# Notes on a nanobody against the XisI protein

The target was the XisI protein from Bacteroidota, and the binder was a nanobody. Structures and outcomes alike were computed: models generated the interfaces, and scoring those interfaces gave the predicted effects on binding. Whether any of these designs really binds is unknown.

Target sequence: MDKIEKYESAILTILKKYAAIKYANIKGGNQLIVDKENRHYQVLTLGWDEDRYVHDCPLHFDIIGDKVWVQQNMTEWDVAKMLEDQGVPRKNIVIGFLSSELRAFSDYATD

Starting nanobody: QVQLQESGGGLVQAGGSLRLSCAASGSGVRIDNMGWYRQAPGKEREFVATINRELSTKYADSVKGRFTISRDNAKNTVYLQMNSLKPEDTAVYYCAVLAWDRGRPNSLVGYWGQGTQVTVSS

The predicted pose of the binder on its target:
Amino acid sequence: MDKIEKYESAILTILKKYAAIKYANIKGGNQLIVDKENRHYQVLTLGWDEDRYVHDCPLHFDIIGDKVWVQQNMTEWDVAKMLEDQGVPRKNIVIGFLSSELRAFSDYATD
Amino acid sequence: QVQLQESGGGLVQAGGSLRLSCAASGSGVRIDNMGWYRQAPGKEREFVATINRELSTKYADSVKGRFTISRDNAKNTVYLQMNSLKPEDTAVYYCAVLAWDRGRPNSLVGYWGQGTQVTVSS
Repeated sequence: MDKIEKYESAILTILKKYAAIKYANIKGGNQLIVDKENRHYQVLTLGWDEDRYVHDCPLHFDIIGDKVWVQQNMTEWDVAKMLEDQGVPRKNIVIGFLSSELRAFSDYATD
Repeated sequence: QVQLQESGGGLVQAGGSLRLSCAASGSGVRIDNMGWYRQAPGKEREFVATINRELSTKYADSVKGRFTISRDNAKNTVYLQMNSLKPEDTAVYYCAVLAWDRGRPNSLVGYWGQGTQVTVSS
């Protein structure tokens, strides 16, 4: 299994764990959205909270080159740390929702 | 939300020392990486130093060997010991933190202090 397939597996593990969460007040659920060919991986939360329609993306990862980009994290999970624990090196993780200036401040790669 | 309280700036002669501190606080947040940026007149803001919760550090090349960053995790306070100061170290120094903040669209958020002036005279 090459590096990219290992990173994809790490991403999907995190996404499947999140997608299994059930929300007491939302009639609907989480959808795992995977585009393996273009390397986009996300969870969508869809449904109705009483009379309010919910359509949110709590987690979004991309693989760009040899790196995992965390493009969205609305959760309380430290998903970059979870990627590390599954064998993704810090140098191959980018927190994509931080500005380039602030990425220098993180423990992860800048690009 | 995170509140940052900076202190320790001032005027010092070249070769002298200053110690900056920055205390971070906030309800519903967890303070992660802490550190310092600086901005000299007419220049872009530049990275100075950062320290993570495990006390691992990074420094800009221009300050290595002269500046030492440290932190007290119990107080969420970061310190910058600046030794052998040079006139080119003159800048506004900004405390910055990355924090986990549940009230934001993305849970890891950057916060900036108001800045403290450091002036090094020759």

Residues are numbered sequentially along each chain as shown, not by an antibody scheme.

## The site

The target's site combined a greasy patch (I95, F97, L98, L102, F105) with acidic residues (E76, D78, E101, D107) and a polar stretch around Q72 and N73. In the starting design, the binder's N33 and T50 hydrogen-bonded to the backbone of F105, and N33 and N52 reached D107. The binder's L98 and A96 rested against F105, while R45 paired with E101 and R102 with E76. Further along CDR3, N106 and S107 hydrogen-bonded around Q72, N73 and T75, next to L108 on F97.

## L98→V with P105→N

This candidate carried two CDR3 replacements, L98→V and P105→N, and its predicted binding was far weaker than the starting design's. The binder's L98 had nestled among the target's L98, F105 and S106, while P105 only grazed Q72, N73 and M74. The model no longer placed the binder reliably, so the new contacts can't be read. Valine is greasy but smaller, and may have filled the space less well. The starting design remained the best design so far.

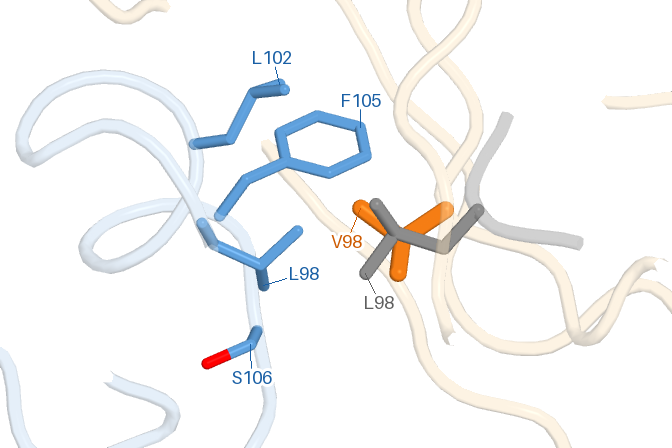
L98→V in close-up, with the old side chain gray, the new one orange and the target's L98, L102, F105 and S106 blue. In every panel, a dashed line is a polar contact in that particular model; the text goes by what most predictions agree on, which may be fewer bonds.

## N33→Y with R102→G

The next candidate paired N33→Y in CDR1 with R102→G in CDR3; predicted binding was about unchanged. Y33 gave up the hydrogen bond to F105's backbone but lay against F105, S106 and D107 and kept a hydrogen bond to D107. G102 lost the salt bridge with E76. The tyrosine's larger aromatic surface may have offset that loss. The starting design was kept.

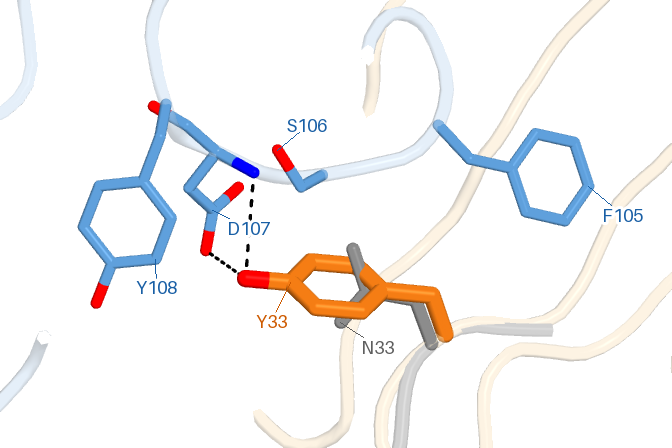
N33→Y in close-up, with the target's F105, S106, D107 and Y108.

## L55→G with W100→F

With L55→G in CDR2 and W100→F in CDR3, the model saw no clear difference from the starting design, which stayed in place. L55 had no steady contact with the target, and neither did G55. W100 had sat against D78, and F100 did the same, perhaps because one aromatic ring can stand in for another here. S107 lost its hydrogen bond to T75's backbone, without a visible cost.

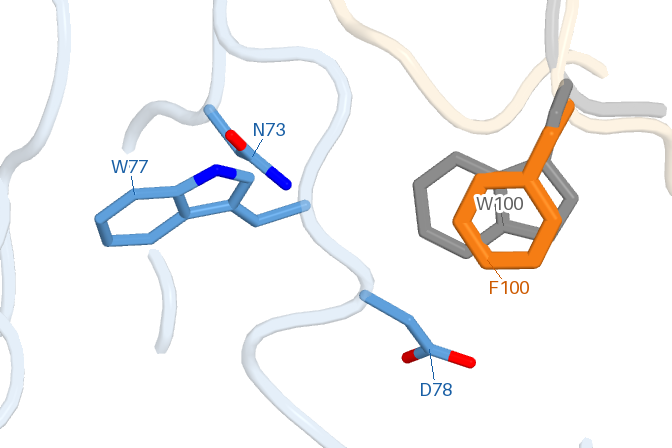
W100→F in close-up, with the target's N73, W77 and D78.

## T50→R with S107→W

T50→R and S107→W were tried together, and the predicted effect was again close to neutral, so neither was carried forward. R50 kept T50's contacts with F105 and added a salt bridge to D107. W107 lost S107's hydrogen bonds with N73, kept one to T75's backbone, and covered T75 and E76. The gain of an opposite-charge pair at D107 may have balanced the losses at N73.

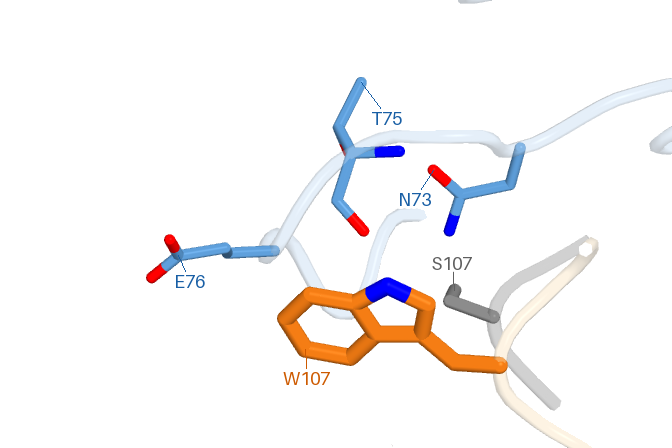
S107→W in close-up, with the target's N73, T75 and E76.

## L98→F with P105→G

Here L98→F was combined with P105→G, and the pair was predicted to impair binding severely. As with valine at position 98, the model gave no trustworthy placement, so only the old contacts are known: L98 against the target's L98, F105 and S106, and P105 lightly near Q72, N73 and M74. Phenylalanine is bulkier than leucine and may not have fitted the same space. P105→G could also have contributed. The starting design stood.

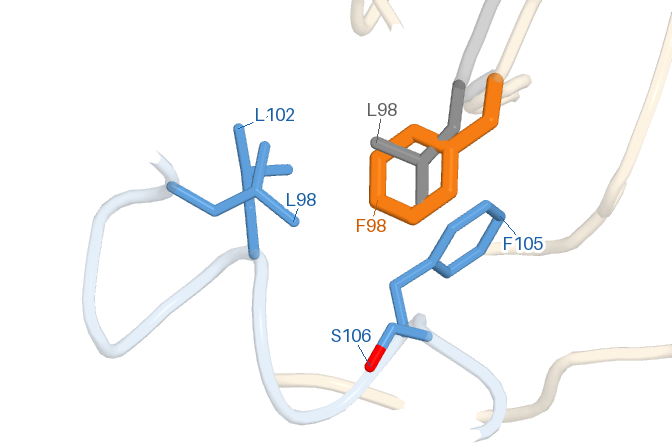
L98→F in close-up, with the target's L98, L102, F105 and S106.

## N33→H with K58→H

Two histidines, N33→H and K58→H, made up this candidate, and predicted binding was much weaker than for the starting design, which was retained. H33 still hydrogen-bonded to D107 and touched F105's side chain, but lost the link to its backbone. K58 had hydrogen-bonded to the backbone of A104 and S106; H58 touched nothing steadily. Histidine lacks lysine's long, flexible chain, which may explain the lost reach. Contacts from T50 and N52 also fell away.

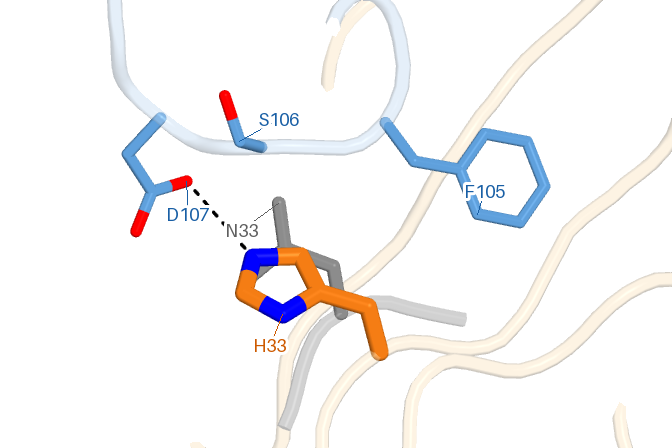
N33→H in close-up, with the target's F105, S106 and D107.

## L98→A with L108→Y

L98→A and L108→Y were introduced together, and the model expected them to hurt binding badly. A98 kept only F105 of the three residues L98 had touched. Y108, by contrast, reached beyond F97 to the target's L98, S106 and Y108. Elsewhere F47, T50 and K58 each lost a contact. Alanine's small side chain may have left the greasy patch poorly covered, though the pair doesn't isolate it. Neither change was kept.

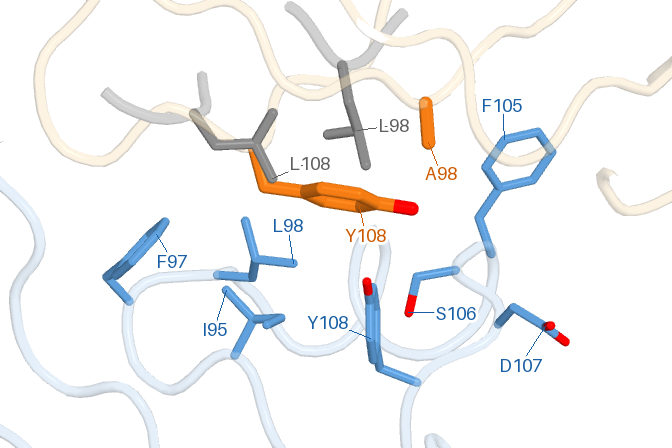
L98→A and L108→Y in close-up, with the target's I95, F97, L98, F105, S106, D107 and Y108.

## V97→P with L108→R

This candidate held V97→P and L108→R; it was predicted to bind less well than the starting design, which stayed the reference. V97 had made only slight contact with F105, and P97 made none that lasted. L108 had rested on F97, whereas R108 found no steady partner. A charged arginine is a poor match for a greasy neighbor such as F97, which may have contributed. The binder also settled in a different pose, so contact-by-contact comparison is loose.

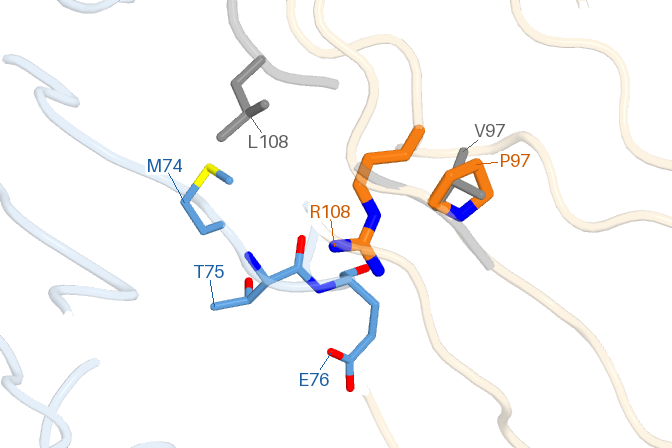
L108→R and V97→P, the old binder laid onto the new pose, with the target's M74, T75 and E76.

## N33→Q with A96→D

N33→Q was joined by A96→D, and the predicted effect was strongly negative. N33 had linked F105's backbone to D107, and A96 had sat against F105. No dependable placement came back, so what replaced those contacts is unknown. Aspartate puts a negative charge where a small greasy side chain had faced an aromatic ring, a plausible source of trouble, but Q33 can't be cleared. The starting design was kept.

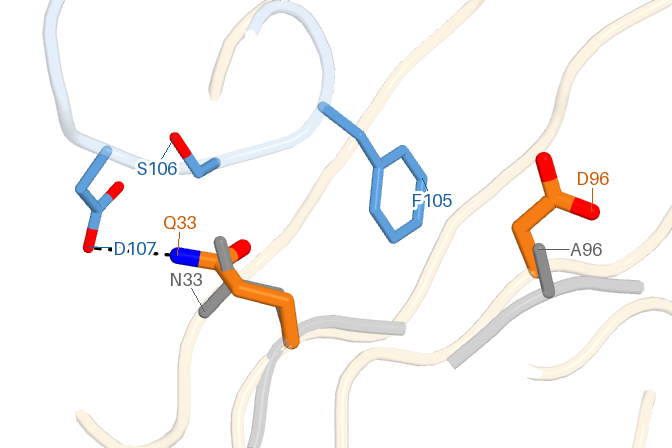
N33→Q and A96→D in close-up, with the target's F105, S106 and D107.

## N33→H with N106→L

In this pairing of N33→H and N106→L, predicted binding dropped sharply, and the starting design held its place. H33 preserved both of N33's hydrogen bonds and added contact with F105. N106 had hydrogen-bonded to Q72 and to N73's backbone; L106 lost both, lying instead against T75 and E76 with a backbone-to-backbone bond to M74. Leucine's side chain can't hydrogen-bond, which may account for much of the drop.

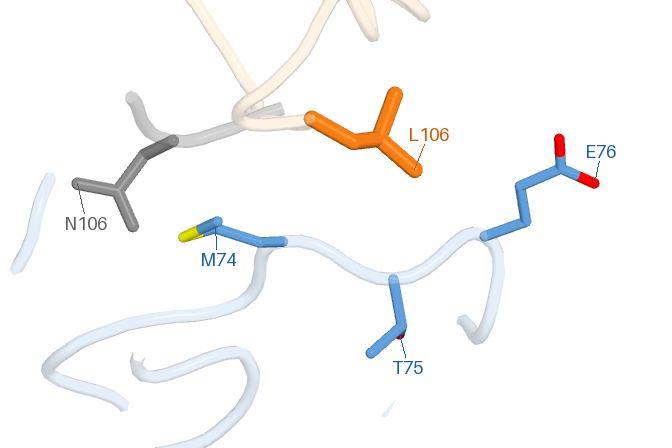
N106→L, the old binder laid onto the new pose, with the target's M74, T75 and E76.

## T50→V with P105→H

T50→V in CDR2 and P105→H in CDR3 were tested as a pair, and the model predicted stronger binding. Both were carried forward in the new best design so far. V50 gave up T50's hydrogen bond to F105's backbone but still lay against F105. H105 gained a hydrogen bond to Q72, where P105 had made only light contact. Histidine's side chain can form such a bond and proline's cannot, a likely but unisolated reason for the gain.

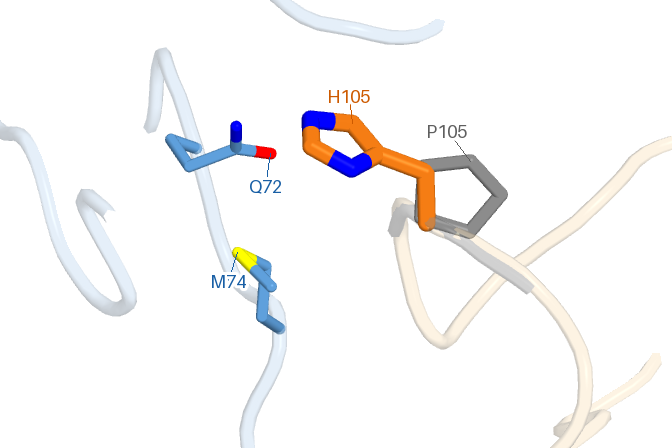
P105→H in close-up, with the target's Q72 and M74.

## G35→L with N106→D

Built on that new best, this candidate added G35→L and N106→D, and was predicted to bind far less well. G35 had come only lightly near F105. N106 had hydrogen-bonded to Q72 and N73's backbone and touched F97. The model couldn't settle the binder, so the fate of these contacts is unclear. Aspartate nearly matches asparagine in size but is negatively charged, which may have upset the polar pairing; the pair leaves G35→L equally open to suspicion. The best design so far was unchanged.

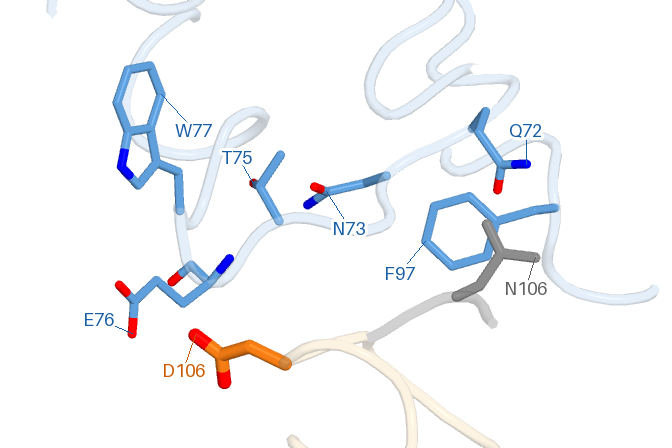
N106→D, the variant laid onto the earlier design's pose, with the target's Q72, N73, T75, E76, W77 and F97.

## A96→V with L108→Y

A96→V and L108→Y came next, and together they were predicted to improve binding, so both were carried forward into a new best design so far. V96 held the same place against F105 as A96. Y108 touched I95, F97 and L98, where L108 had touched F97 alone. Tyrosine's larger aromatic surface may have covered more of the greasy patch. L108→Y had also appeared beside L98→A in a much weaker candidate, which casts more suspicion on that alanine, although the backgrounds differed.

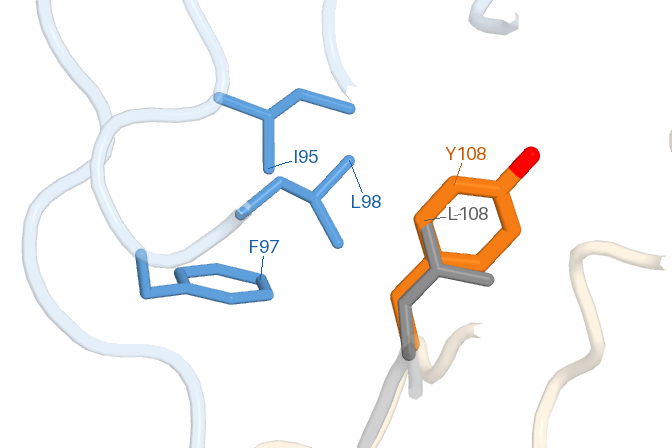
L108→Y in close-up, with the target's I95, F97 and L98.

## W100→F with Y108→E

W100→F returned, now with Y108→E, and predicted binding was weaker than for the best design so far, which was kept. F100 moved from W77 and D78 to E76, and E108 held on to F97 but lost I95 and L98. N106 and S107 each lost a backbone-directed hydrogen bond. W100→F had been neutral earlier, in a different background, so the negative glutamate on a greasy patch is the likelier cause, not a proven one.

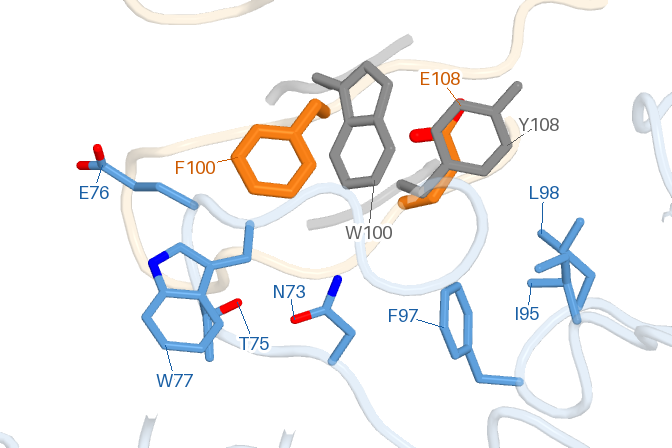
Y108→E and W100→F in close-up, with the target's N73, T75, E76, W77, I95, F97 and L98.

## M34→Y with N52→V

M34→Y and N52→V were tried on the same best design, and the pair was expected to hurt binding. V52 stayed against D107 but lost N52's hydrogen bond to it, as valine's greasy side chain can't form one. M34 had only brushed F105, and Y34 made no steady contact. N33 and K58 also lost contacts near F105 and A104. The best design so far remained in place, with the two effects unseparated.

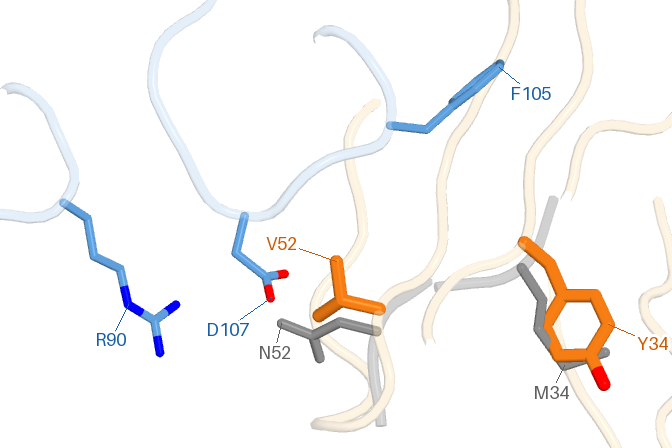
N52→V and M34→Y in close-up, with the target's R90, F105 and D107.

## K58→Y with G110→L

K58→Y and G110→L formed this candidate, whose predicted binding was far weaker, so neither was kept. K58's hydrogen bond to A104's backbone vanished, and Y58 found no steady contact. L110 gained broad greasy contact with L98, L102 and F105, yet Y37 and W112 let go of E101, and Y108 let go of L98. The added bulk at a glycine may have pushed these neighbors aside.

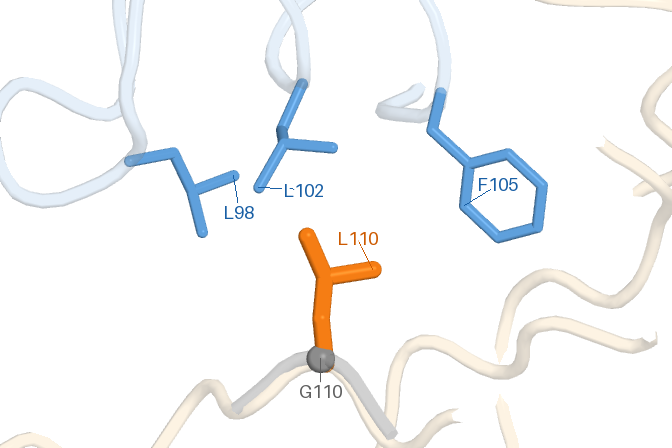
G110→L in close-up, with the target's L98, L102 and F105.

## The final design

The best design overall carried T50→V, P105→H, A96→V and L108→Y, and its predicted binding was far stronger than the starting design's.

Final nanobody: QVQLQESGGGLVQAGGSLRLSCAASGSGVRIDNMGWYRQAPGKEREFVAVINRELSTKYADSVKGRFTISRDNAKNTVYLQMNSLKPEDTAVYYCVVLAWDRGRHNSYVGYWGQGTQVTVSS

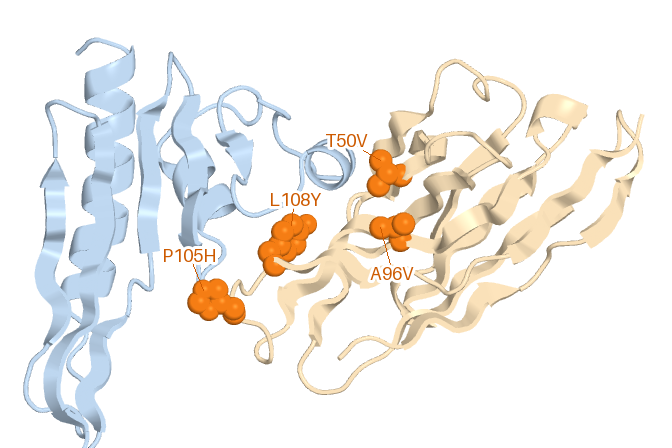
The whole final complex, target pale blue and binder pale orange, with the side chains that differ from the start as orange spheres.

## What this target wants from a binder

The predictions favor a greasy CDR3 core against the target's F97, L98 and F105. Leucine at binder position 98 looks best left alone: valine, phenylalanine and alanine all appeared in much weaker candidates, though never by themselves. Position 96 favors a small greasy side chain, and valine was in an improved pair while aspartate was in a poor one. Position 108 favors a broad aromatic such as tyrosine; arginine and glutamate both came with losses.

Around Q72 and N73, the predictions favor side chains that can hydrogen-bond. Asparagine at 106 seems worth keeping, since leucine and aspartate both accompanied large drops. Histidine at 105 gained a bond to Q72 in an improved pair.

Near the F105 backbone and D107, lysine at 58 and asparagine at 52 look valuable, as each replacement lost hydrogen bonds in a weaker candidate. Position 50 is more forgiving: valine and arginine both kept contact with F105. Position 33 is unsettled, with tyrosine neutral in its pair and histidine and glutamine seen only in poor ones. An aromatic at 100 appears sufficient, and the E76 salt bridge from R102 looked dispensable when N33→Y accompanied its loss.

What to avoid, on these predictions, is charge against the greasy patch, lost hydrogen bonds at the polar stretch, and new bulk at G35 or G110, with the caution that every replacement was tested in a pair.